The starting design, a minibinder of 69 residues, lay across two patches of a glutathione transferase from Agaricomycetes, touching them mainly with its N-terminal loop and fourth helix.

Target sequence: MVLKLYGNAVSPCTHRVALVLNEKEVPFEFHSIEFAKIEHKSPSYLEKQPFGQVPYIEDDDGFILYESRAIALYIATKYPDQGTKGLVPTDPKANALFHQAVYVEVTHFDDPAAKVTFEKNVKPKYFKGPVDEAYIEKLSNTLDAKLSVYDKILEKQKYLAGEELTLADLYHLPYGVQLAPIGIKNLVEKPNVSRWFKELEERKSWLDVKKTFNIQ

Starting binder: MEYLITKKQVRTMANYLFPGDKEAKKKYEEILKDDDEYLSEEKVKAVIKIIEGKDKKAVAKFFVYMGDL

Folding the sequences together gives this model.
């Protein structure tokens, strides 16, 4: 039996899990959750994912886990010797710097990036309400300030946690690739951020996610 | 058993998808008129039918893009 990824083809968090599965060369089956029937809010679904969201996995032994970053950590830890190695450092100081970079991603990048992509890409496409230009400007300025800090960090080291690629770097891909198409150029205009993010985008693991989920 | 969806969320969804649609509002308000905060499966299916009659993919669009991703 193979690991089952329960998610949605347009879900950035689903893409994050698939990316790490590809990095670790772990085969999986994708199972699409149909939001049209509100299945993800049903009592039976909530036994698997109590927040009524995607994704969750069912491992080949029946182990259920949700939270895309927790799933990624589980996969990378379970398969230390296959695929890309070193994604979760084990030296105590390297591990601490890795976790520091994970929380940097969650609080300084993901929050403004997810919100601005929703306001600019999702909200106008699917909803008829007015565009909140002041809020978009605030989010864009916040993200620019954060990525200016990233640029100084990445001037001094190859990746966010040091000289080695970790999950913390990879976590930026799903929302990061959505920024340039909506006119937010910080990932392509800041020299060290641009070098770093371009390398991530060009990884086979990400190119395979794009193919699997028909991402442009 | 109850779905993790509230009457407030249904009203919010309908207002964003079909602003000013009095006919649709009358239909889903009839379904939502009891005192329960959360919807039973029966009420969820009834709401889906009304919303899909207006836009076949509207329910999926709402949840995929309102933060359940």
């Amino acid at each position: 039996m193979v690991l089952k990824l329960y998610g949605n083809a347009v879900s950035p968090c689903t893409h994050r899990v698939a990316l790490v599965l590809n990095e670790k060369e772990v085969p999986f089956e994708f199972h699409s959750i149909e939001f049209a029937k509100i299945e993800h809010k049903s009592p039976s679904y909530l036994e698997k994912q109590p927040f009524g969201q995607v994704p969750y996995i069912e491992d080949d032994d029946g182990f259920i886990l949700y939270e895309s970053r927790a799933i990624a950590l589980y996969i990378a830890t379970k398969y230390p010797d296959q695929g890309t190695k070193g994604l979760v450092p084990t030296d105590p100081k390297a591990n601490a710097l890795f976790h520091q970079a994970v929380y940097v991603e969650v609080t300084h990048f993901d929050d403004p990036a997810a919100k601005v992509t929703f306001e600019k890409n999702v909200k106008p496409k699917y909803f008829k309400g007015p565009v909140d230009e002041a809020y978009i400007e605030k989010l864009s300025n916040t993200l620019d300030a954060k990525l200016s800090v990233y640029d100084k960090i990445l001037e001094k080291q190859k990746y966010l946690a040091g000289e080695e690629l970790t999950l913390a770097d990879l976590y930026h891909l799903p929302y990061g690739v959505q920024l340039a198409p909506i006119g937010i150029k910080n990932l392509v205009e800041k020299p060290n951020v641009s070098r770093w993010f371009k390398e991530l985008e060009e990884r086979k693991s990400w190119l395979d996610v794009k193919k699997t989920f028909n991402i442009q | 058993m109850e779905y993790l969806i509230t009457k407030k969320q249904v009203r919010t969804m309908a207002n964003y998808l079909f602003p000013g649609d009095k006919e649709a509002k009358k239909k889903y308000e009839e379904i939502l008129k009891d005192d329960d905060e959360y919807l039973s499966e029966e009420k969820v299916k009834a709401v889906i039918k009304i919303i899909e009659g207006k836009d076949k993919k509207a329910v999926a669009k709402f949840f995929v893009y309102m933060g359940d991703l």

On one side, binder Y3, L4, V44, I48 and F63 gathered around the target stretch from F35 to L46. On the other, binder Y16, L17, K61 and Y65 met an aromatic patch formed by target F118, Y126 and F127. In the binder's tail, D68 made a salt bridge to target K41. All structures and outcomes here were computed, and none was checked by experiment. Each trial started from the best design up to that point, the parent sequence.

In trial 1, the replacements M1G and E2K enhanced predicted affinity. Binder M1 had rested on target P43, which glycine only grazed, and position 2 stayed at the fringe of the interface despite its reversed charge. The contacts did not explain the gain. Both replacements were carried forward.

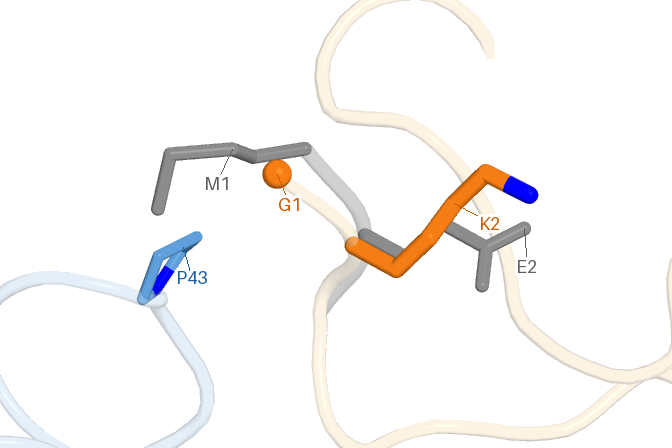
M1G and E2K near target P43, with old side chains in gray, new ones in orange and target residues in blue. Throughout, dashed lines are the polar contacts of just the one model drawn; the text counts only contacts that most of the models share.

Trial 2 built F63N, V64R and L69K into the parent sequence and gave a much weaker predicted binder. Asparagine 63 hydrogen-bonded to the backbone of target F35 but gave up the ring's packing against I38 and K41. Position 64 moved from target Y126 to V10, P12 and F35, while position 69 left the surface around target V10 for Q53 and nearby backbone bonds. The binder shifted, and its new hydrogen bonds apparently could not repay the loss of three hydrophobic side chains.

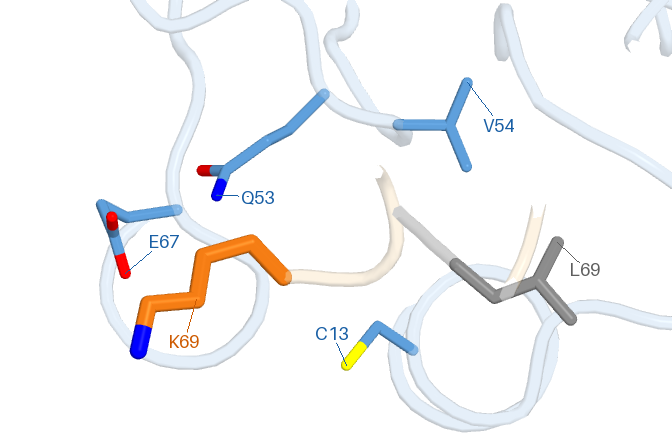
L69K with target C13, Q53, V54 and E67, the old binder superposed on the new pose.

Trial 3 assessed F63Q alone, and the binder was predicted to underperform the parent sequence. Glutamine still reached target F35, I38 and H40, even hydrogen-bonding to H40, but lost K41. This suggested that the site valued a broad nonpolar ring above an added polar bond.

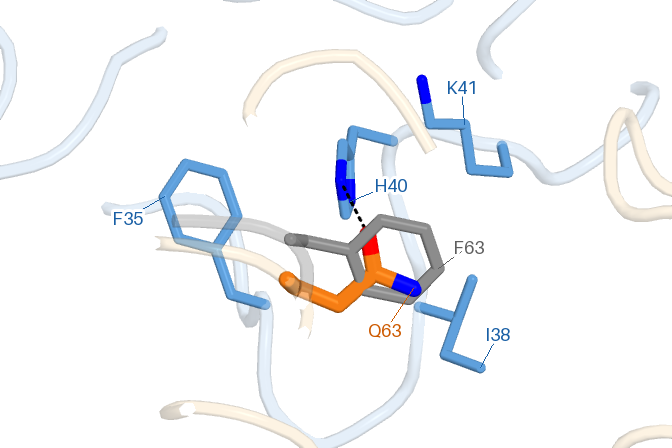
F63Q among target F35, I38, H40 and K41.

In trial 4, the I48V replacement greatly enhanced predicted affinity. Valine, in the third helix, touched target K37 and I38 just as isoleucine had, but the binder settled differently. Binder I5 gained target I38 and K41, and binder I51 reached A36, while some contacts of binder L4, V59 and A60 fell away. Removing a single carbon probably allowed a better seating around target I38. V48 was kept.

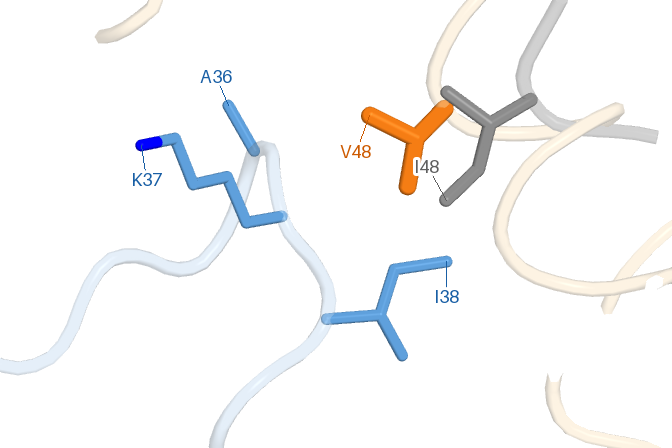
I48V beside target A36, K37 and I38.

The Y3M and K57A variant of trial 5, built from this new parent sequence, was a much weaker binder in the prediction. Binder Y3 had covered target I38, K41, S42 and P43, of which methionine retained only S42. Alanine could not span the distance that binder K57 had crossed to target V10 and Y126. The pose moved, and either loss could have been responsible.

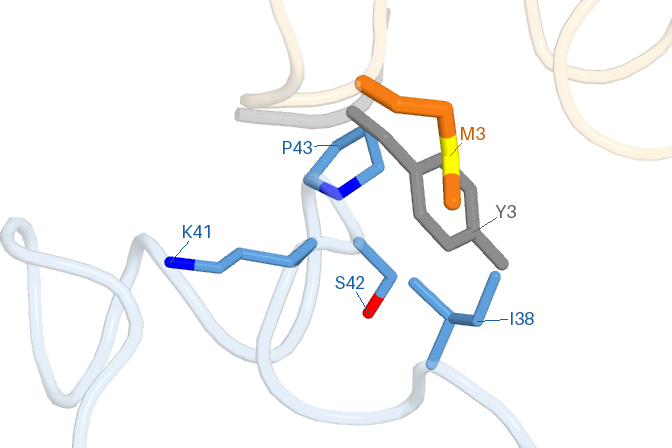
Y3M with target I38, K41, S42 and P43.

Trial 6 tested G1M, L4E and P19T, which underperformed the parent sequence in the model. Methionine returned to target P43, and threonine hydrogen-bonded to the backbone of target F127. Glutamate 4 preserved the main-chain bond to target K41 and the contact with L46 but lost F51. A carboxylate on that greasy surface was a plausible cost, though the trial also undid part of the first improvement.

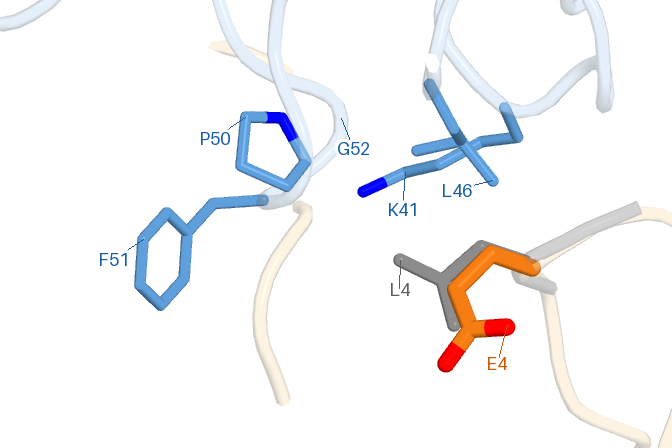
L4E with target K41, L46, P50, F51 and G52.

In trial 7, L17V and D68Y sharply reduced predicted affinity. The shorter valine in the first helix no longer held target F127. Tyrosine 68 abandoned the aspartate's hydrogen bond to target Q53 and lay against F118, V122 and F127. As the binder shifted, its K57 left target V10 and Y126, so the new aromatic packing seemed to come at the expense of the existing fit.

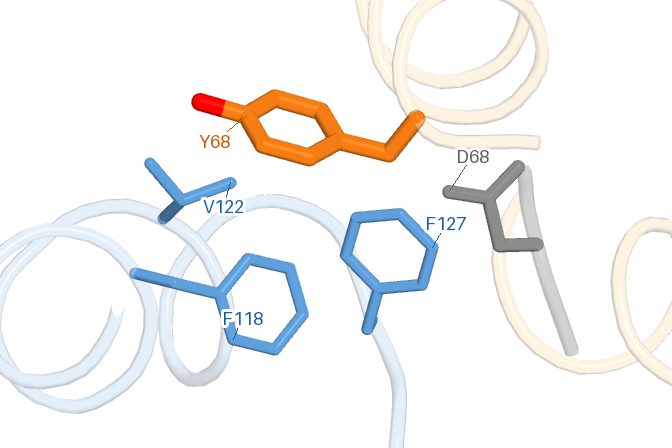
D68Y with target F118, V122 and F127, the old binder superposed on the new pose.

Trial 8 put A60Q, F63M and D68E into the parent sequence, and the modelled binder was far weaker. Position 60 went from target F35 to Y126, and methionine 63 kept target F35 and H40 but not I38 or K41. Glutamate 68 formed a salt bridge to target K41 in an altered pose. The result was consistent with a need for the ring at 63, although the extra bulk at 60 may also have displaced the helix.

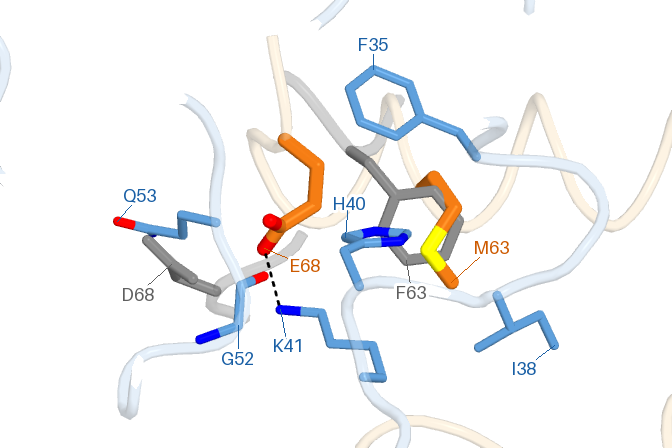
F63M and D68E with target F35, I38, H40, K41, G52 and Q53.

Assessed in trial 9, the binder with L4I, L17F and V64I fell far short of the parent sequence in predicted binding. Isoleucine 4 kept its backbone bond but traded packing on target F51 for K41. Phenylalanine 17 still met target F127, while position 64 lost target S11 and only brushed F35 and V122. The binder moved and shed some contacts it had gained in trial 4, with no single replacement clearly to blame.

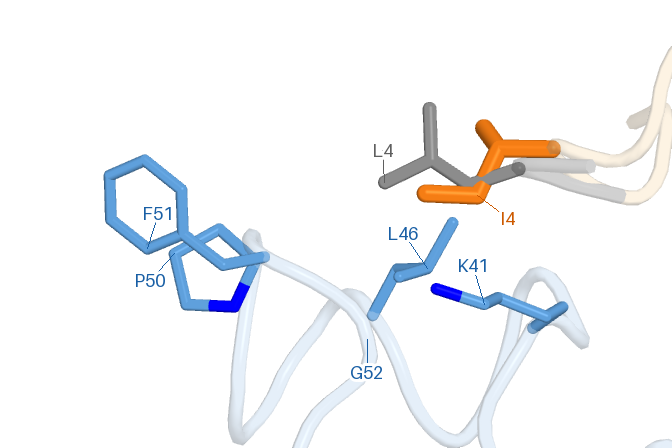
L4I with target K41, L46, P50, F51 and G52.

In trial 10, V59I, K61L and V64I, all in the fourth helix, enhanced predicted affinity. Each kept its old partners and extended its reach, isoleucine 59 to target F35, and leucine 61 and isoleucine 64 to target V10. Binder K57 also gained a hydrogen bond to target Y126, and binder D68 a salt bridge to target K41. Fuller hydrophobic packing probably helped, but the credit belonged to the set, since V64I had also been part of the previous loss. All three were carried forward.

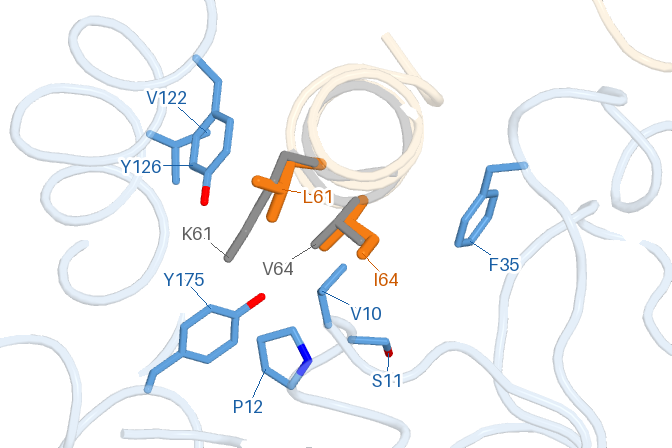
V64I and K61L with target V10, S11, P12, F35, V122, Y126 and Y175.

The trial 11 variant added Y3H, A60Y and F63Y to that parent sequence and was predicted to be a far weaker binder. It could not be placed reliably on the target, so its contacts could not be read. Binder A60 and F63 had both sat against target F35, which made crowding by the tyrosines a reasonable guess.

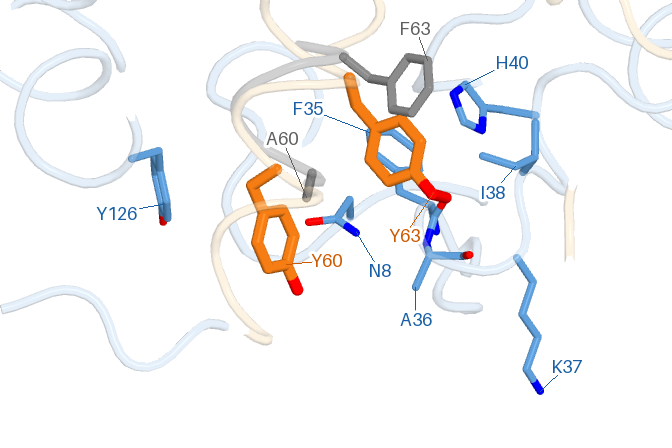
F63Y and A60Y with target residues including F35, A36, I38, H40 and Y126.

Trial 12 assessed Y16K, and computed binding dropped well below that of the parent sequence. The tyrosine had lain against target F118, K123 and F127, whereas lysine merely skimmed F127 and K128. Losing the ring was the likely cause, perhaps compounded by a positive charge near the target's lysines.

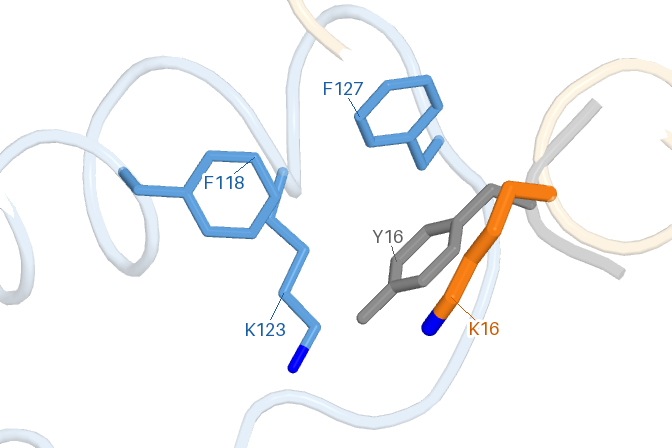
Y16K beside target F118, K123 and F127.

In trial 13, I59V and M66N were about neutral for predicted affinity. Valine kept target A36 but let go of F35, and asparagine scarcely reached target F118, where methionine had packed. New hydrogen bonds from the binder's tail to target Q53 and H40 may have compensated, or those packing contacts may have mattered little. The parent sequence stayed unchanged.

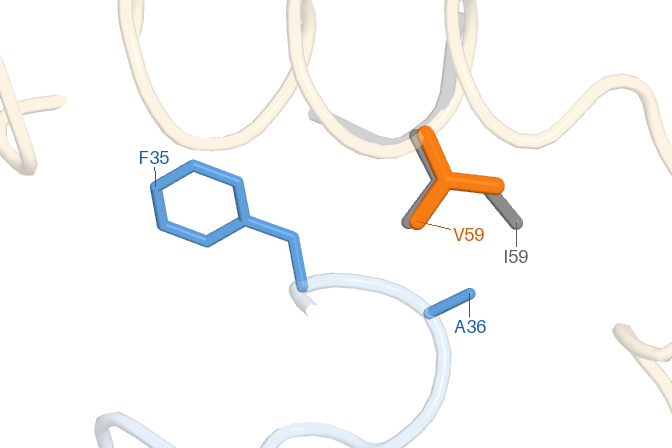
I59V beside target F35 and A36.

Built from the parent sequence in trial 14, the L17K variant was much the weaker predicted binder. Lysine still lay on target F127 and added a hydrogen bond to the backbone of Y126, while binder D68 lost its salt bridge to target K41. The contacts hardly explained so large a drop, though the cost of bringing a charge against an aromatic surface might have contributed.

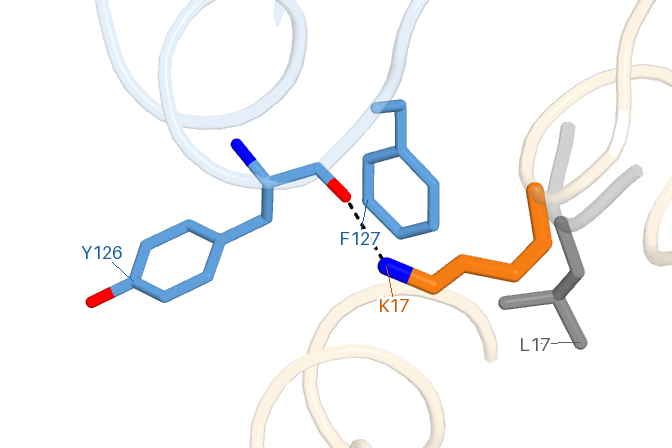
L17K beside target Y126 and F127.

Trial 15 tested Y16E, I64N and M66L, and the binder was expected to underperform the parent sequence. Glutamate 16 kept target F127 and made a main-chain bond to K128 but lost F118 and K123. Asparagine 64 made only glancing contacts where isoleucine had fitted against target V10, S11 and F35. Leucine 66 added target F127 to F118, apparently too little to offset the polar replacements.

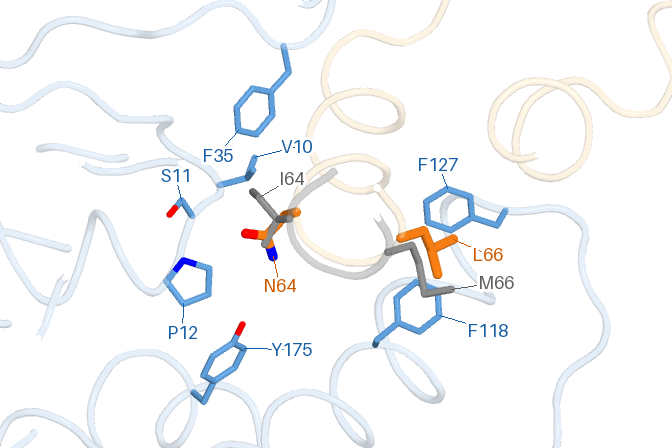
I64N and M66L with target V10, S11, P12, F35, F118, F127 and Y175.

In trial 16, D55M, Y65L and M66L greatly reduced predicted affinity. Position 55 remained at the margin of target Y126. Binder Y65 had reached target A114, F118, V122 and Y175, but leucine held only F118, and leucine 66 made no lasting contact. Loss of the tyrosine's reach was the likeliest explanation, though it was not tested alone.

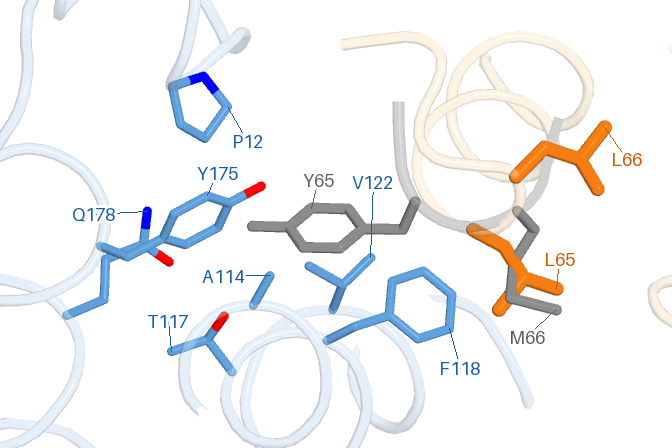
Y65L and M66L with target residues including A114, F118, V122 and Y175.

The best design was therefore that of trial 10, carrying M1G, E2K, I48V, V59I, K61L and V64I. It was predicted to bind far better than the starting design, with a confidently modelled interface.

Final binder: GKYLITKKQVRTMANYLFPGDKEAKKKYEEILKDDDEYLSEEKVKAVVKIIEGKDKKAIALFFIYMGDL

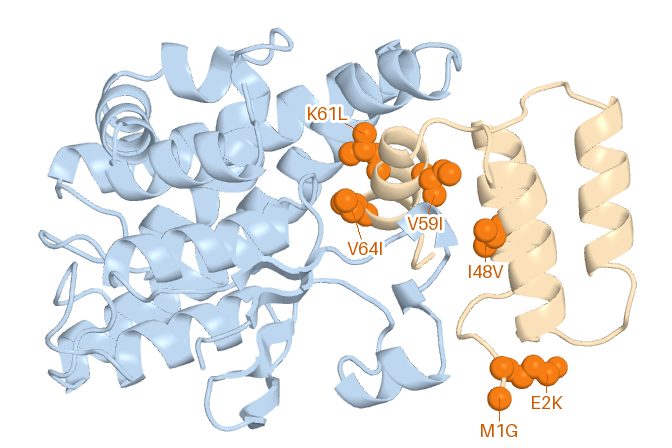
The final complex, with the target in pale blue, the binder in pale orange and side chains that differ from the start as orange spheres.

The predictions favored a binder that covered both target patches with well-fitted nonpolar side chains. Around target F35, I38 and K41, that meant phenylalanine at binder position 63 and the smaller valine at 48, both supported by single replacements. Combined trials also pointed to tyrosine at 3, alanine at 60 and leucine at 4, whose backbone paired with target K41. Against target F118 and F127, the predictions favored binder Y16 and L17, where lysine was very costly, and probably the long aromatic Y65. Between the patches, binder L61 and I64 covered target V10, with K57 and D68 supplying polar links to target Y126, K41 and Q53. Binder positions 59 and 66 appeared more forgiving. The changes to avoid were polar or charged groups in place of the central hydrophobic contacts, even when they added a hydrogen bond, and probably extra bulk at 60 or 68.